Edits to a minibinder against a putative acetyltransferase

The target is a putative acetyltransferase from Proteiniclasticum.

Target sequence: MIETERLCLRRFTLEDLEDFYEYAKDPLVGPPAGWKPHESKEESLEILKSFVSSEDIFAMTLKSSGKVIGSLGCHEDRKREYKGGVMIGYVLSSPYWGKGLMSEAVEGLLDYIFLTLGMDLVSAYYYPFNEKSGKVLKKAGLVYEGIIRKCSVLPTGEVVDDVCYSMTREEFFRKRNWL

Starting binder sequence: MTLSEQALDNQERALKETGERIRRLERELKRNGTAEVRDKLRKAKDLYRHLYRRFKKFRKEYFAKQ

A model of the two together, with the target as the first chain:
């Protein structure tokens, strides 16, 4: 479990279905992250079952209400052979945008990855139209690496570039004033 | 190897590496005691304490599951 000022990042449970479906069906939330809005609770339930059994996805919960308002993942980076890093991805329910909550969550996740998991690298990729994600990554201290042109195919069939950011363990320690 | 086993190994390695860095800086301080070396040593010790607290907590939780 990862705690921040306003958030608790914890494993999903099946009791999270209502909160999960609420943001997963929202057409503003999934598509910037590369997945289509969920069309039913049954669809969300099947995906939630996989989250519950996984070590690499967190429910983002508000401490004030216990409500699940988004998710964060740390996954194997399929673009890299190096196994000493993880790739992060995240989504936030649209009513909660513009409050610094995702940046707060990412800071907590970086602490987990670099201190608890002891990883050497964090990578992140976003589509050029997802400007909010770019601002979050830059604020967290990730470093721009470039653009992989025609890198991803969206559920619509649209081909898009991936904007690439990363942070090394050394960069993380420097930002925290340990180097 | 499981993710938890990897994490435990990684944390042990980080403590070892940070400890070695502290010892190197302590030797450097004796030979060339500058403000920069003193500051680097303080930061390395702070990191070691933080990593050690996290390691104790993680290791306790890990073995409670066995």
């Amino acid at each position: 479990m990862i705690e921040t000022e306003r958030l608790c990042l914890r494993r999903f449970t099946l009791e999270d279905l209502e909160d999960f479906y609420e943001y997963a069906k929202d057409p503003l939330v999934g598509p910037p992250a590369g997945w289509k809005p969920h069309e039913s609770k049954e669809e969300s339930l099947e995906i939630l079952k996989s989250f519950v059994s996984s070590e690499d996805i967190f429910a983002m919960t508000l401490k004030s209400s216990g409500k699940v308002i988004g998710s964060l993942g740390c996954h194997e980076d399929r673009k890299r052979e190096y196994k000493g890093g993880v790739m992060i991805g995240y989504v936030l329910s649209s009513p909660y945008w513009g409050k610094g909550l995702m940046s707060e969550a990412v800071e907590g996740l970086l602490d987990y990855i670099f201190l608890t998991l002891g990883m050497d690298l964090v990578s992140a990729y976003y589509y050029p139209f997802n400007e909010k994600s770019g601002k979050v990554l830059k604020k967290a201290g990730l470093v721009y690496e470039g653009i992989i042109r025609k890198c991803s195919v969206l559920p619509t069939g649209e081909v898009v570039d991936d904007v690439c950011y990363s942070m090394t363990r050394e960069e993380f320690f420097r930002k925290r004033n340990w180097l | 190897m499981t993710l938890s086993e990897q994490a435990l190994d990684n944390q042990e390695r980080a403590l070892k590496e940070t400890g070695e860095r502290i010892r190197r800086l302590e030797r450097e301080l004796k030979r060339n005691g500058t403000a920069e070396v003193r500051d680097k040593l303080r930061k390395a010790k702070d990191l070691y304490r933080h990593l050690y607290r996290r390691f104790k907590k993680f290791r306790k939780e890990y073995f409670a599951k066995q």

All structures and changes in binding described here are predictions of a computational model, not experimental observations.

1. With the starting binder as the template, what does R54→H in its second helix do? Result: The edit is computed to be favorable. R54 lies against target L115 and hydrogen-bonds to target T116; histidine keeps both interactions and also rests against T116. The compact ring may fit this helical patch better than a long, charged side chain. Elsewhere, binder S4 and D46 gain hydrogen bonds to target E55 and W178, while binder E17 loses its salt bridge to target R169. This variant becomes the template.

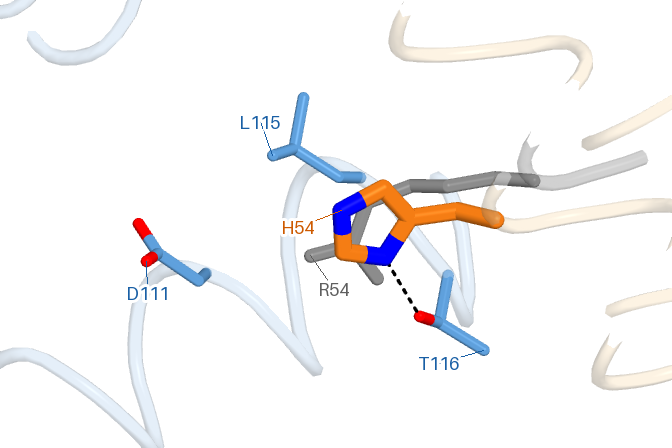
R54→H beside target D111, L115 and T116, with the old side chain in gray, the new one in orange and target residues in blue. Here and below, any dashes link polar atoms that lie close in one sampled model; some don't hold up in repeat predictions, and the text doesn't count them.

2. How does A14→D, in the binder's first helix, compare with the template? Result: The variant is more likely to bind, by the model. Alanine only grazes target R169, whereas aspartate forms a salt bridge with it. Binder R13 also gains a hydrogen bond to the backbone of target G118, though it now sits near the like charge of R169. The benefit plausibly comes from giving position 14 a polar group that can find a partner on the target. The edit is carried forward.

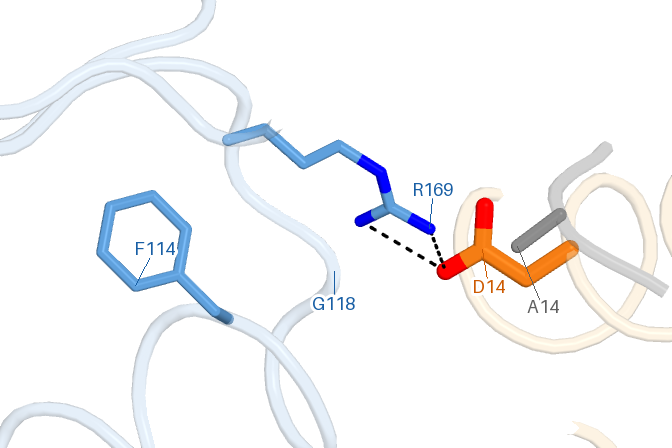
A14→D with target F114, G118 and R169.

3. What follows from N10→F/H54→W, one edit in each binder helix? Result: The pair is predicted to be severely damaging. F10 still touches target G118 but cannot make asparagine's hydrogen bonds to the backbone of target L117 and G118. W54 spreads across target I2, D111, Y112, L115 and T116, yet loses the hydrogen bond to T116. Binder Q6 and R13 also lose their bonds to the target backbone. Broader packing apparently fails to repay the lost polar contacts, although the blame cannot be divided between the edits. The template stands.

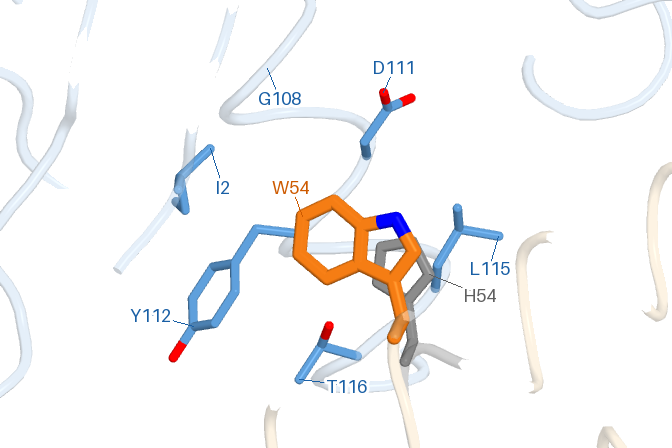
H54→W with target I2, G108, D111, Y112, L115 and T116.

4. What is the effect of Y48→F in the binder's second helix? Result: The edit is predicted to be tolerated, with no clear change. Neither ring makes lasting contact with the target, so the hydroxyl group that is removed probably has no role at the interface. The template keeps Y48.

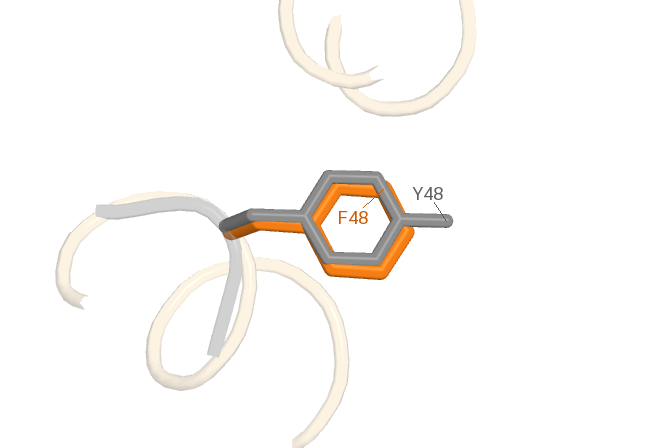
Y48→F, with no target residue near enough to be drawn.

5. How does the binder fare with A7→S in its first helix? Result: By the model, it is less likely to bind. Serine sits against target L117 just as alanine does, and binder L3 adds a contact with target M119, so the contacts alone do not explain the decline. One possibility is that a polar hydroxyl is poorly suited to a spot beside leucine. The edit is dropped.

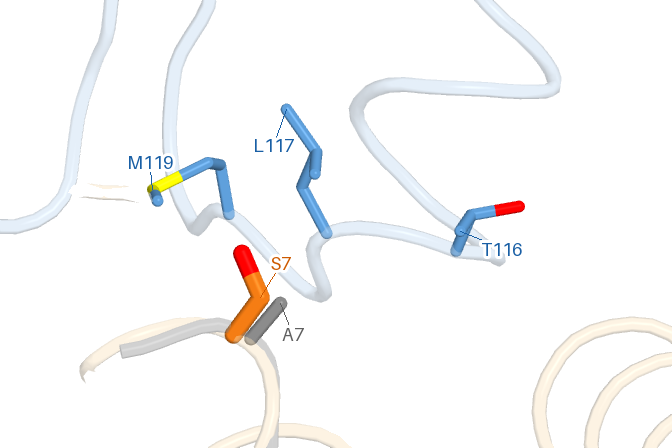
A7→S with target T116, L117 and M119.

6. What happens with M1→Q/F55→A, at the binder's N-terminus and in its second helix? Result: The combination is predicted to be advantageous. Neither position holds a steady contact with the target before or after, so the interface offers no explanation. Both edits remove sizable hydrophobic side chains, but neither is tested alone and neither can take the credit. Both enter the template.

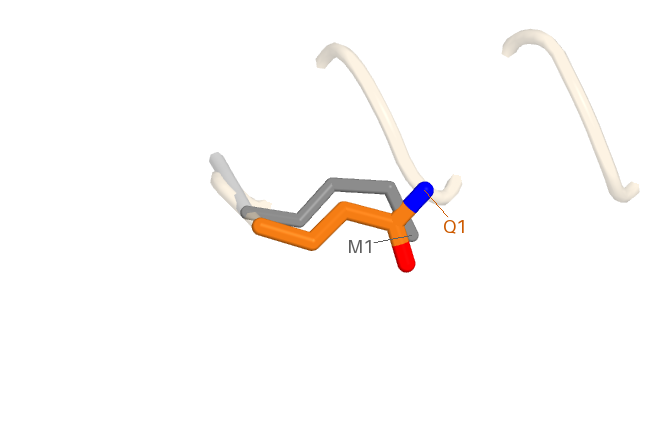
The binder's M1→Q edit, with no target residue close enough to show.

7. What does reversing a charge with K57→E, in the binder's second helix, do? Result: The edit is computed to be about neutral. Lysine donates a hydrogen bond to the backbone of the target's M1, while glutamate has no persistent partner. That bond seems to contribute little, as is common for a flexible side chain reaching toward the end of a chain. K57 stays in the template.

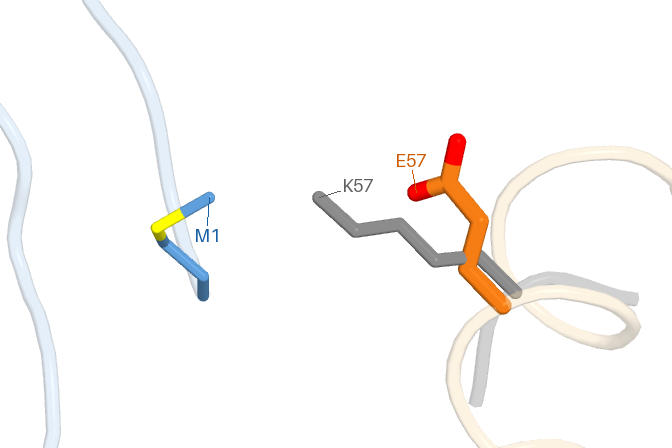
K57→E with the target's M1.

8. How does D14→P in the binder's first helix turn out? Result: It is computed to be unfavorable. Proline touches target R169 but makes no salt bridge, and binder N10 and R13 lose their hydrogen bonds to the target backbone around G118. Proline lacks both a polar side chain and a backbone NH, so it may distort the helix as well as giving up a partner. New contacts, including a salt bridge from binder E17 to R169, do not compensate. The template is unchanged.

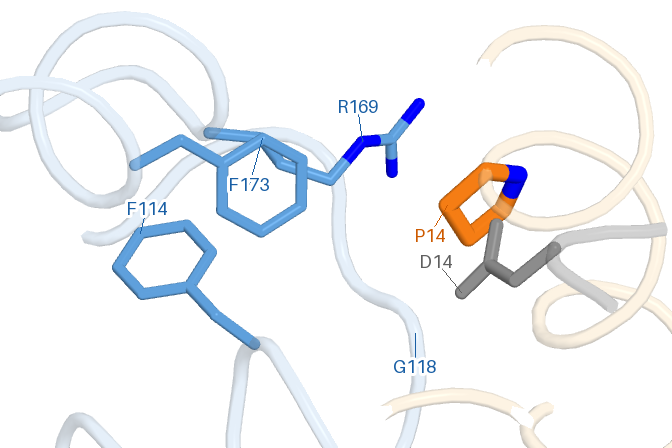
D14→P with target F114, G118, R169 and F173.

9. What comes of D14→N/K57→R, which alters both binder helices? Result: The variant is about as likely to bind as the template, by the model. Position 14 trades its salt bridge with target R169 for a hydrogen bond to the backbone of target G118, while binder R13 loses its own bond there. R57 does not keep lysine's bond to target M1. Unless the edits offset each other, this suggests that a small polar residue can serve at position 14 without a charge. Neither edit is adopted.

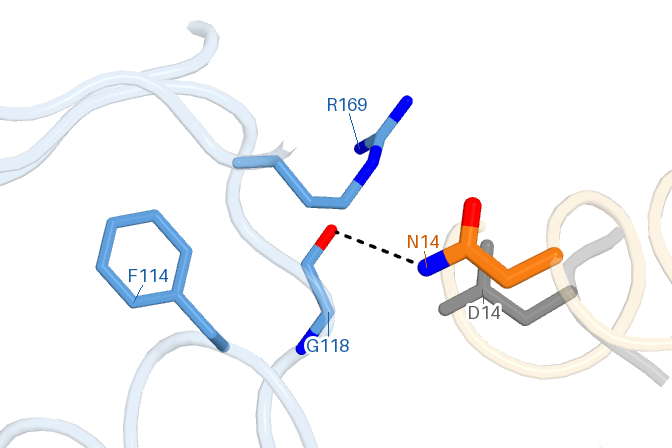
D14→N with target F114, G118 and R169.

10. What is the outcome of L3→V, near the start of the binder's first helix? Result: The edit is predicted to be tolerated, without clear gain or loss. Leucine lies against target L117 and M119, whereas the shorter valine merely brushes target E55. Binder Q6 also loses its hydrogen bond to the backbone of target K83. These contacts near the end of the helix appear dispensable. The template retains L3.

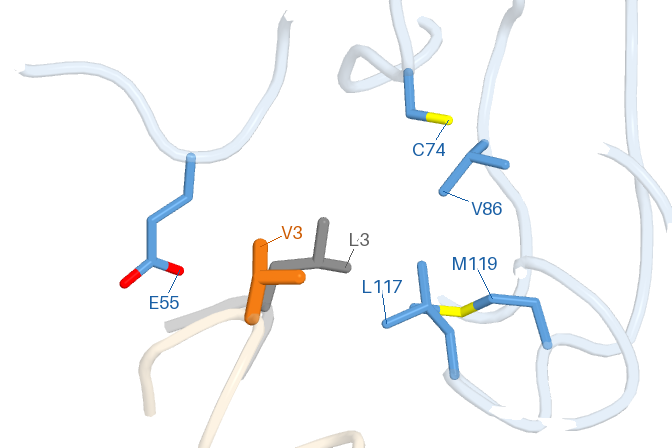
L3→V with target E55, C74, V86, L117 and M119.

11. How does N10→W in the binder's first helix compare? Result: This edit is predicted to be damaging. Tryptophan lies against target G118 and M119, replacing asparagine's hydrogen bonds to the backbone of target L117 and G118. Binder Q6 loses its hold on target K83 and M119, though binder K43 gains a bond to the backbone of target L179. Where a target helix gives way to a loop, available backbone groups probably suit a small amide better than a bulky ring, a reading that also fits variant 3. N10 is kept.

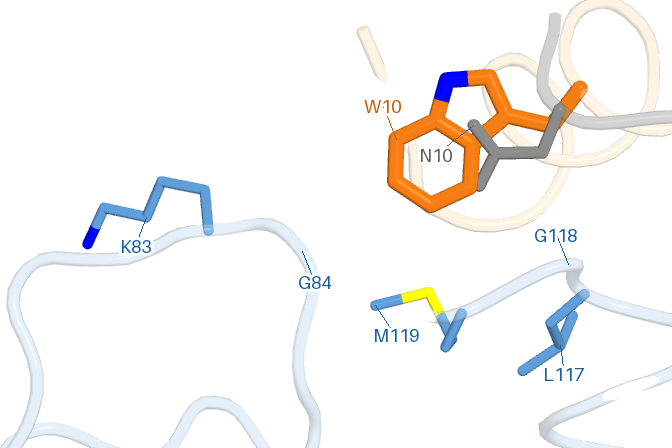
N10→W with target K83, G84, L117, G118 and M119.

12. What does Q11→V in the binder's first helix do? Result: The variant is less likely to bind, by the model. Glutamine hydrogen-bonds to the backbone of target T116, while valine hardly reaches that residue and has no polar group to offer. Binder L3 also shifts from target L117 to target V86. Glutamine's combination of length and a neutral amide seems to suit this site, and Q11 remains in the template.

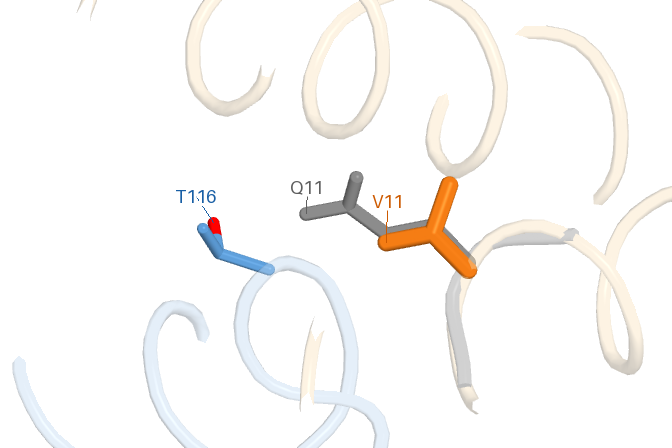
Q11→V with target T116.

13. What happens when the binder's first helix carries Q6→Y/Q11→R? Result: The pair is computed to be strongly unfavorable. Y6 preserves both the hydrogen bond to the backbone of target K83 and the contact with target M119. R11 loses the bond to the backbone of target T116 and finds no stable replacement. The contacts make position 11 the likelier cause, but this variant does not separate the edits. Both are discarded.

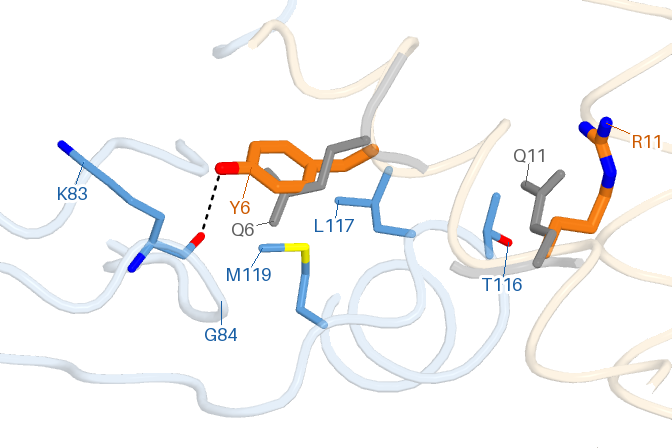
Q6→Y/Q11→R with target K83, G84, T116, L117 and M119.

14. How does S4→D, early in the binder's first helix, fare? Result: It is computed to be roughly neutral. Serine hydrogen-bonds to target E55; aspartate still touches that residue but brings one negative charge close to another. E55 lies in a loop, where mobility and surrounding water may soften the repulsion. The template keeps S4.

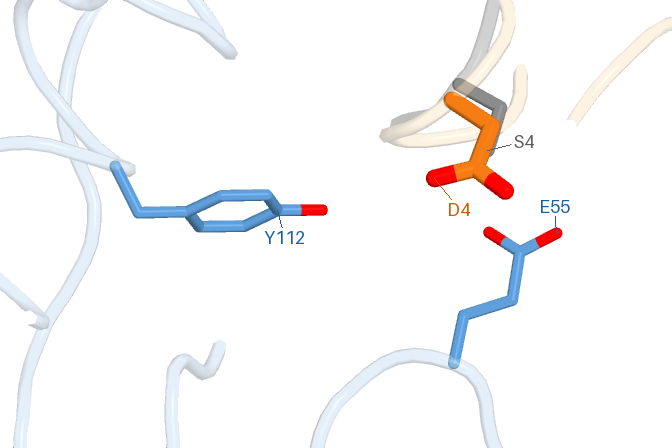
S4→D with target E55 and Y112.

15. What is the effect of L47→Y in the binder's second helix? Result: The edit is predicted to be damaging. Leucine nestles against the target's aromatic F173 and W178. Tyrosine keeps those contacts, reaches target L115 and hydrogen-bonds to target R169, so no lost contact accounts for the outcome. The larger, stiffer side chain may fit this patch less comfortably even as it touches more of it. L47 stays.

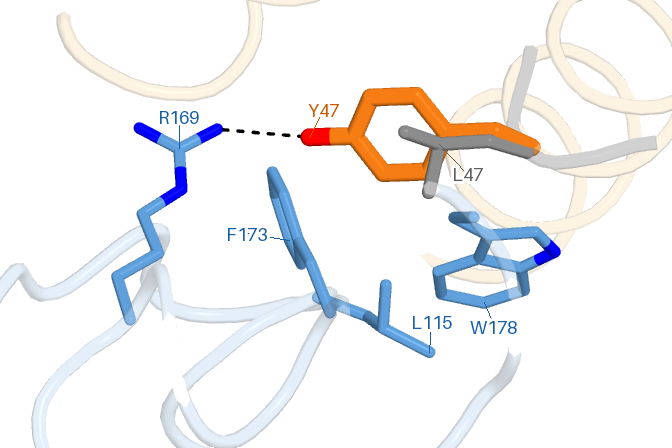
L47→Y with target L115, R169, F173 and W178.

16. What follows from A7→M in the binder's first helix? Result: The change is computed to be unfavorable. Methionine keeps alanine's contact with target L117, but binder L3 leaves that residue, and binder S4 and Q6 lose their hydrogen bonds to target E55 and K83. The extra bulk may push this end of the helix away. Together with A7→S, this suggests a site that prefers something both small and nonpolar. The template retains A7.

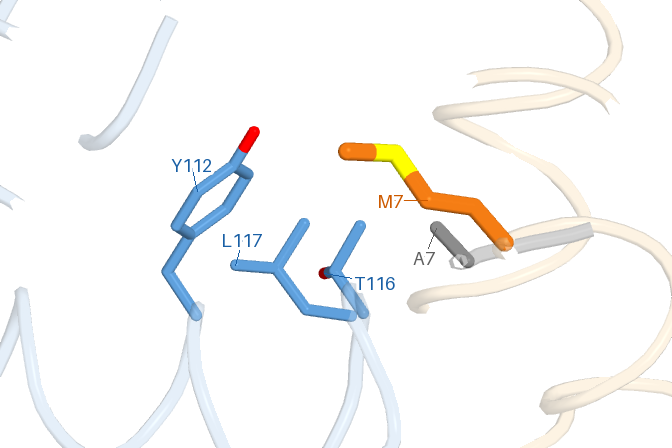
A7→M with target Y112, T116 and L117.

17. How does Q6→R in the binder's first helix turn out? Result: By the model, the variant is about as likely to bind as the template. Arginine maintains the hydrogen bond to the backbone of target K83 but gives up the contact with target M119, while binder K43 gains a bond to the backbone of target L179. Position 6 appears able to accept another long hydrogen-bond donor. The edit is not carried forward.

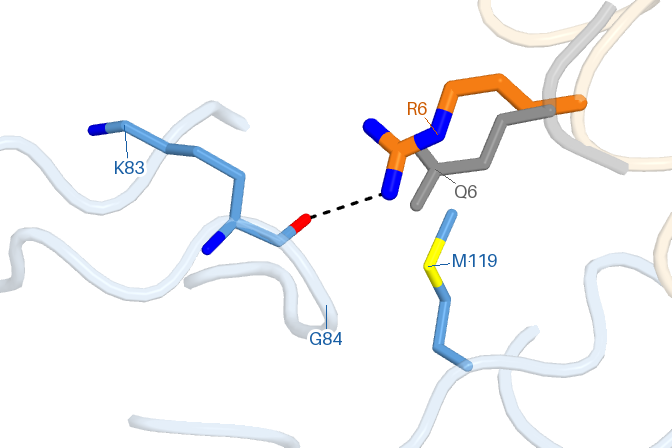
Q6→R with target K83, G84 and M119.

18. What does Q11→K in the binder's first helix do? Result: It is predicted to be highly damaging. Lysine keeps a hydrogen bond to the backbone of target T116 and adds one to that of target L115, so the contacts do not explain the drop. Partly burying a positive charge may cost more than those bonds return, which would also fit the arginine in variant 13. The template keeps Q11.

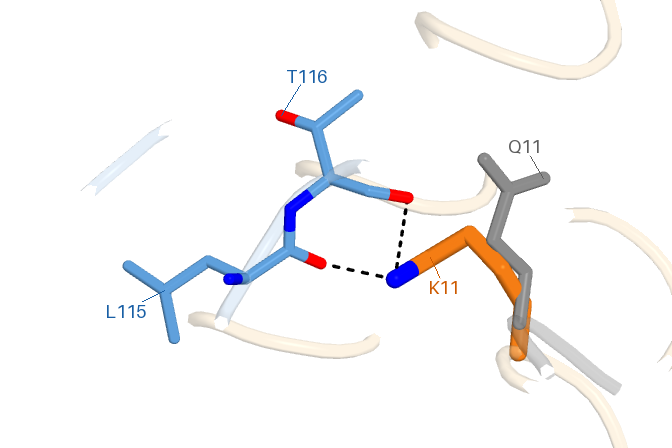
Q11→K with target L115 and T116.

The best design overall is variant 6, which carries M1→Q/A14→D/R54→H/F55→A. By the model, it is far more likely to bind than the starting binder, and its interface is predicted with confidence.

Final binder sequence: QTLSEQALDNQERDLKETGERIRRLERELKRNGTAEVRDKLRKAKDLYRHLYRHAKKFRKEYFAKQ

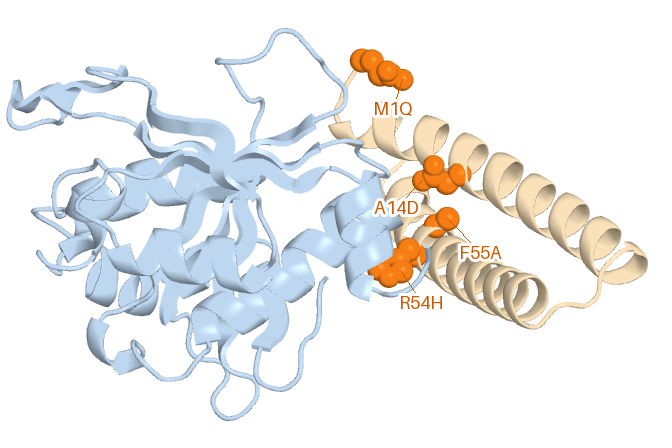
The whole final complex, with the target in pale blue, the binder in pale orange and the side chains from M1→Q/A14→D/R54→H/F55→A as orange spheres.

Against this target, the predictions favor a binder that packs around target L115 through M119 and hydrogen-bonds to the backbone there. On the binder's first helix, that means a small nonpolar A7 against target L117, and neutral amides at N10 and Q11 to meet the backbone of target T116, L117 and G118. Binder position 14 favors a short polar side chain: aspartate pairs with target R169, and asparagine appears acceptable, although it is tested only alongside another edit.

On the binder's second helix, the predictions favor leucine over tyrosine at position 47, against target F173 and W178, and histidine at position 54, where it combines packing with a hydrogen bond to target T116. Binder K43, D46, H50, L51 and F58 also touch the target, but their preferences are untested. Binder positions 3, 4, 6, 48 and 57 each tolerate the single edit tried, and M1→Q/F55→A helps as a pair without any steady target contact.

The predictions argue against serine or methionine at binder position 7, aromatic rings at 10, valine or especially a positive charge at 11, and proline at 14. Extra contacts alone do not ensure better predicted binding; the modelled preference is for side chains whose size and polarity match the patch they face.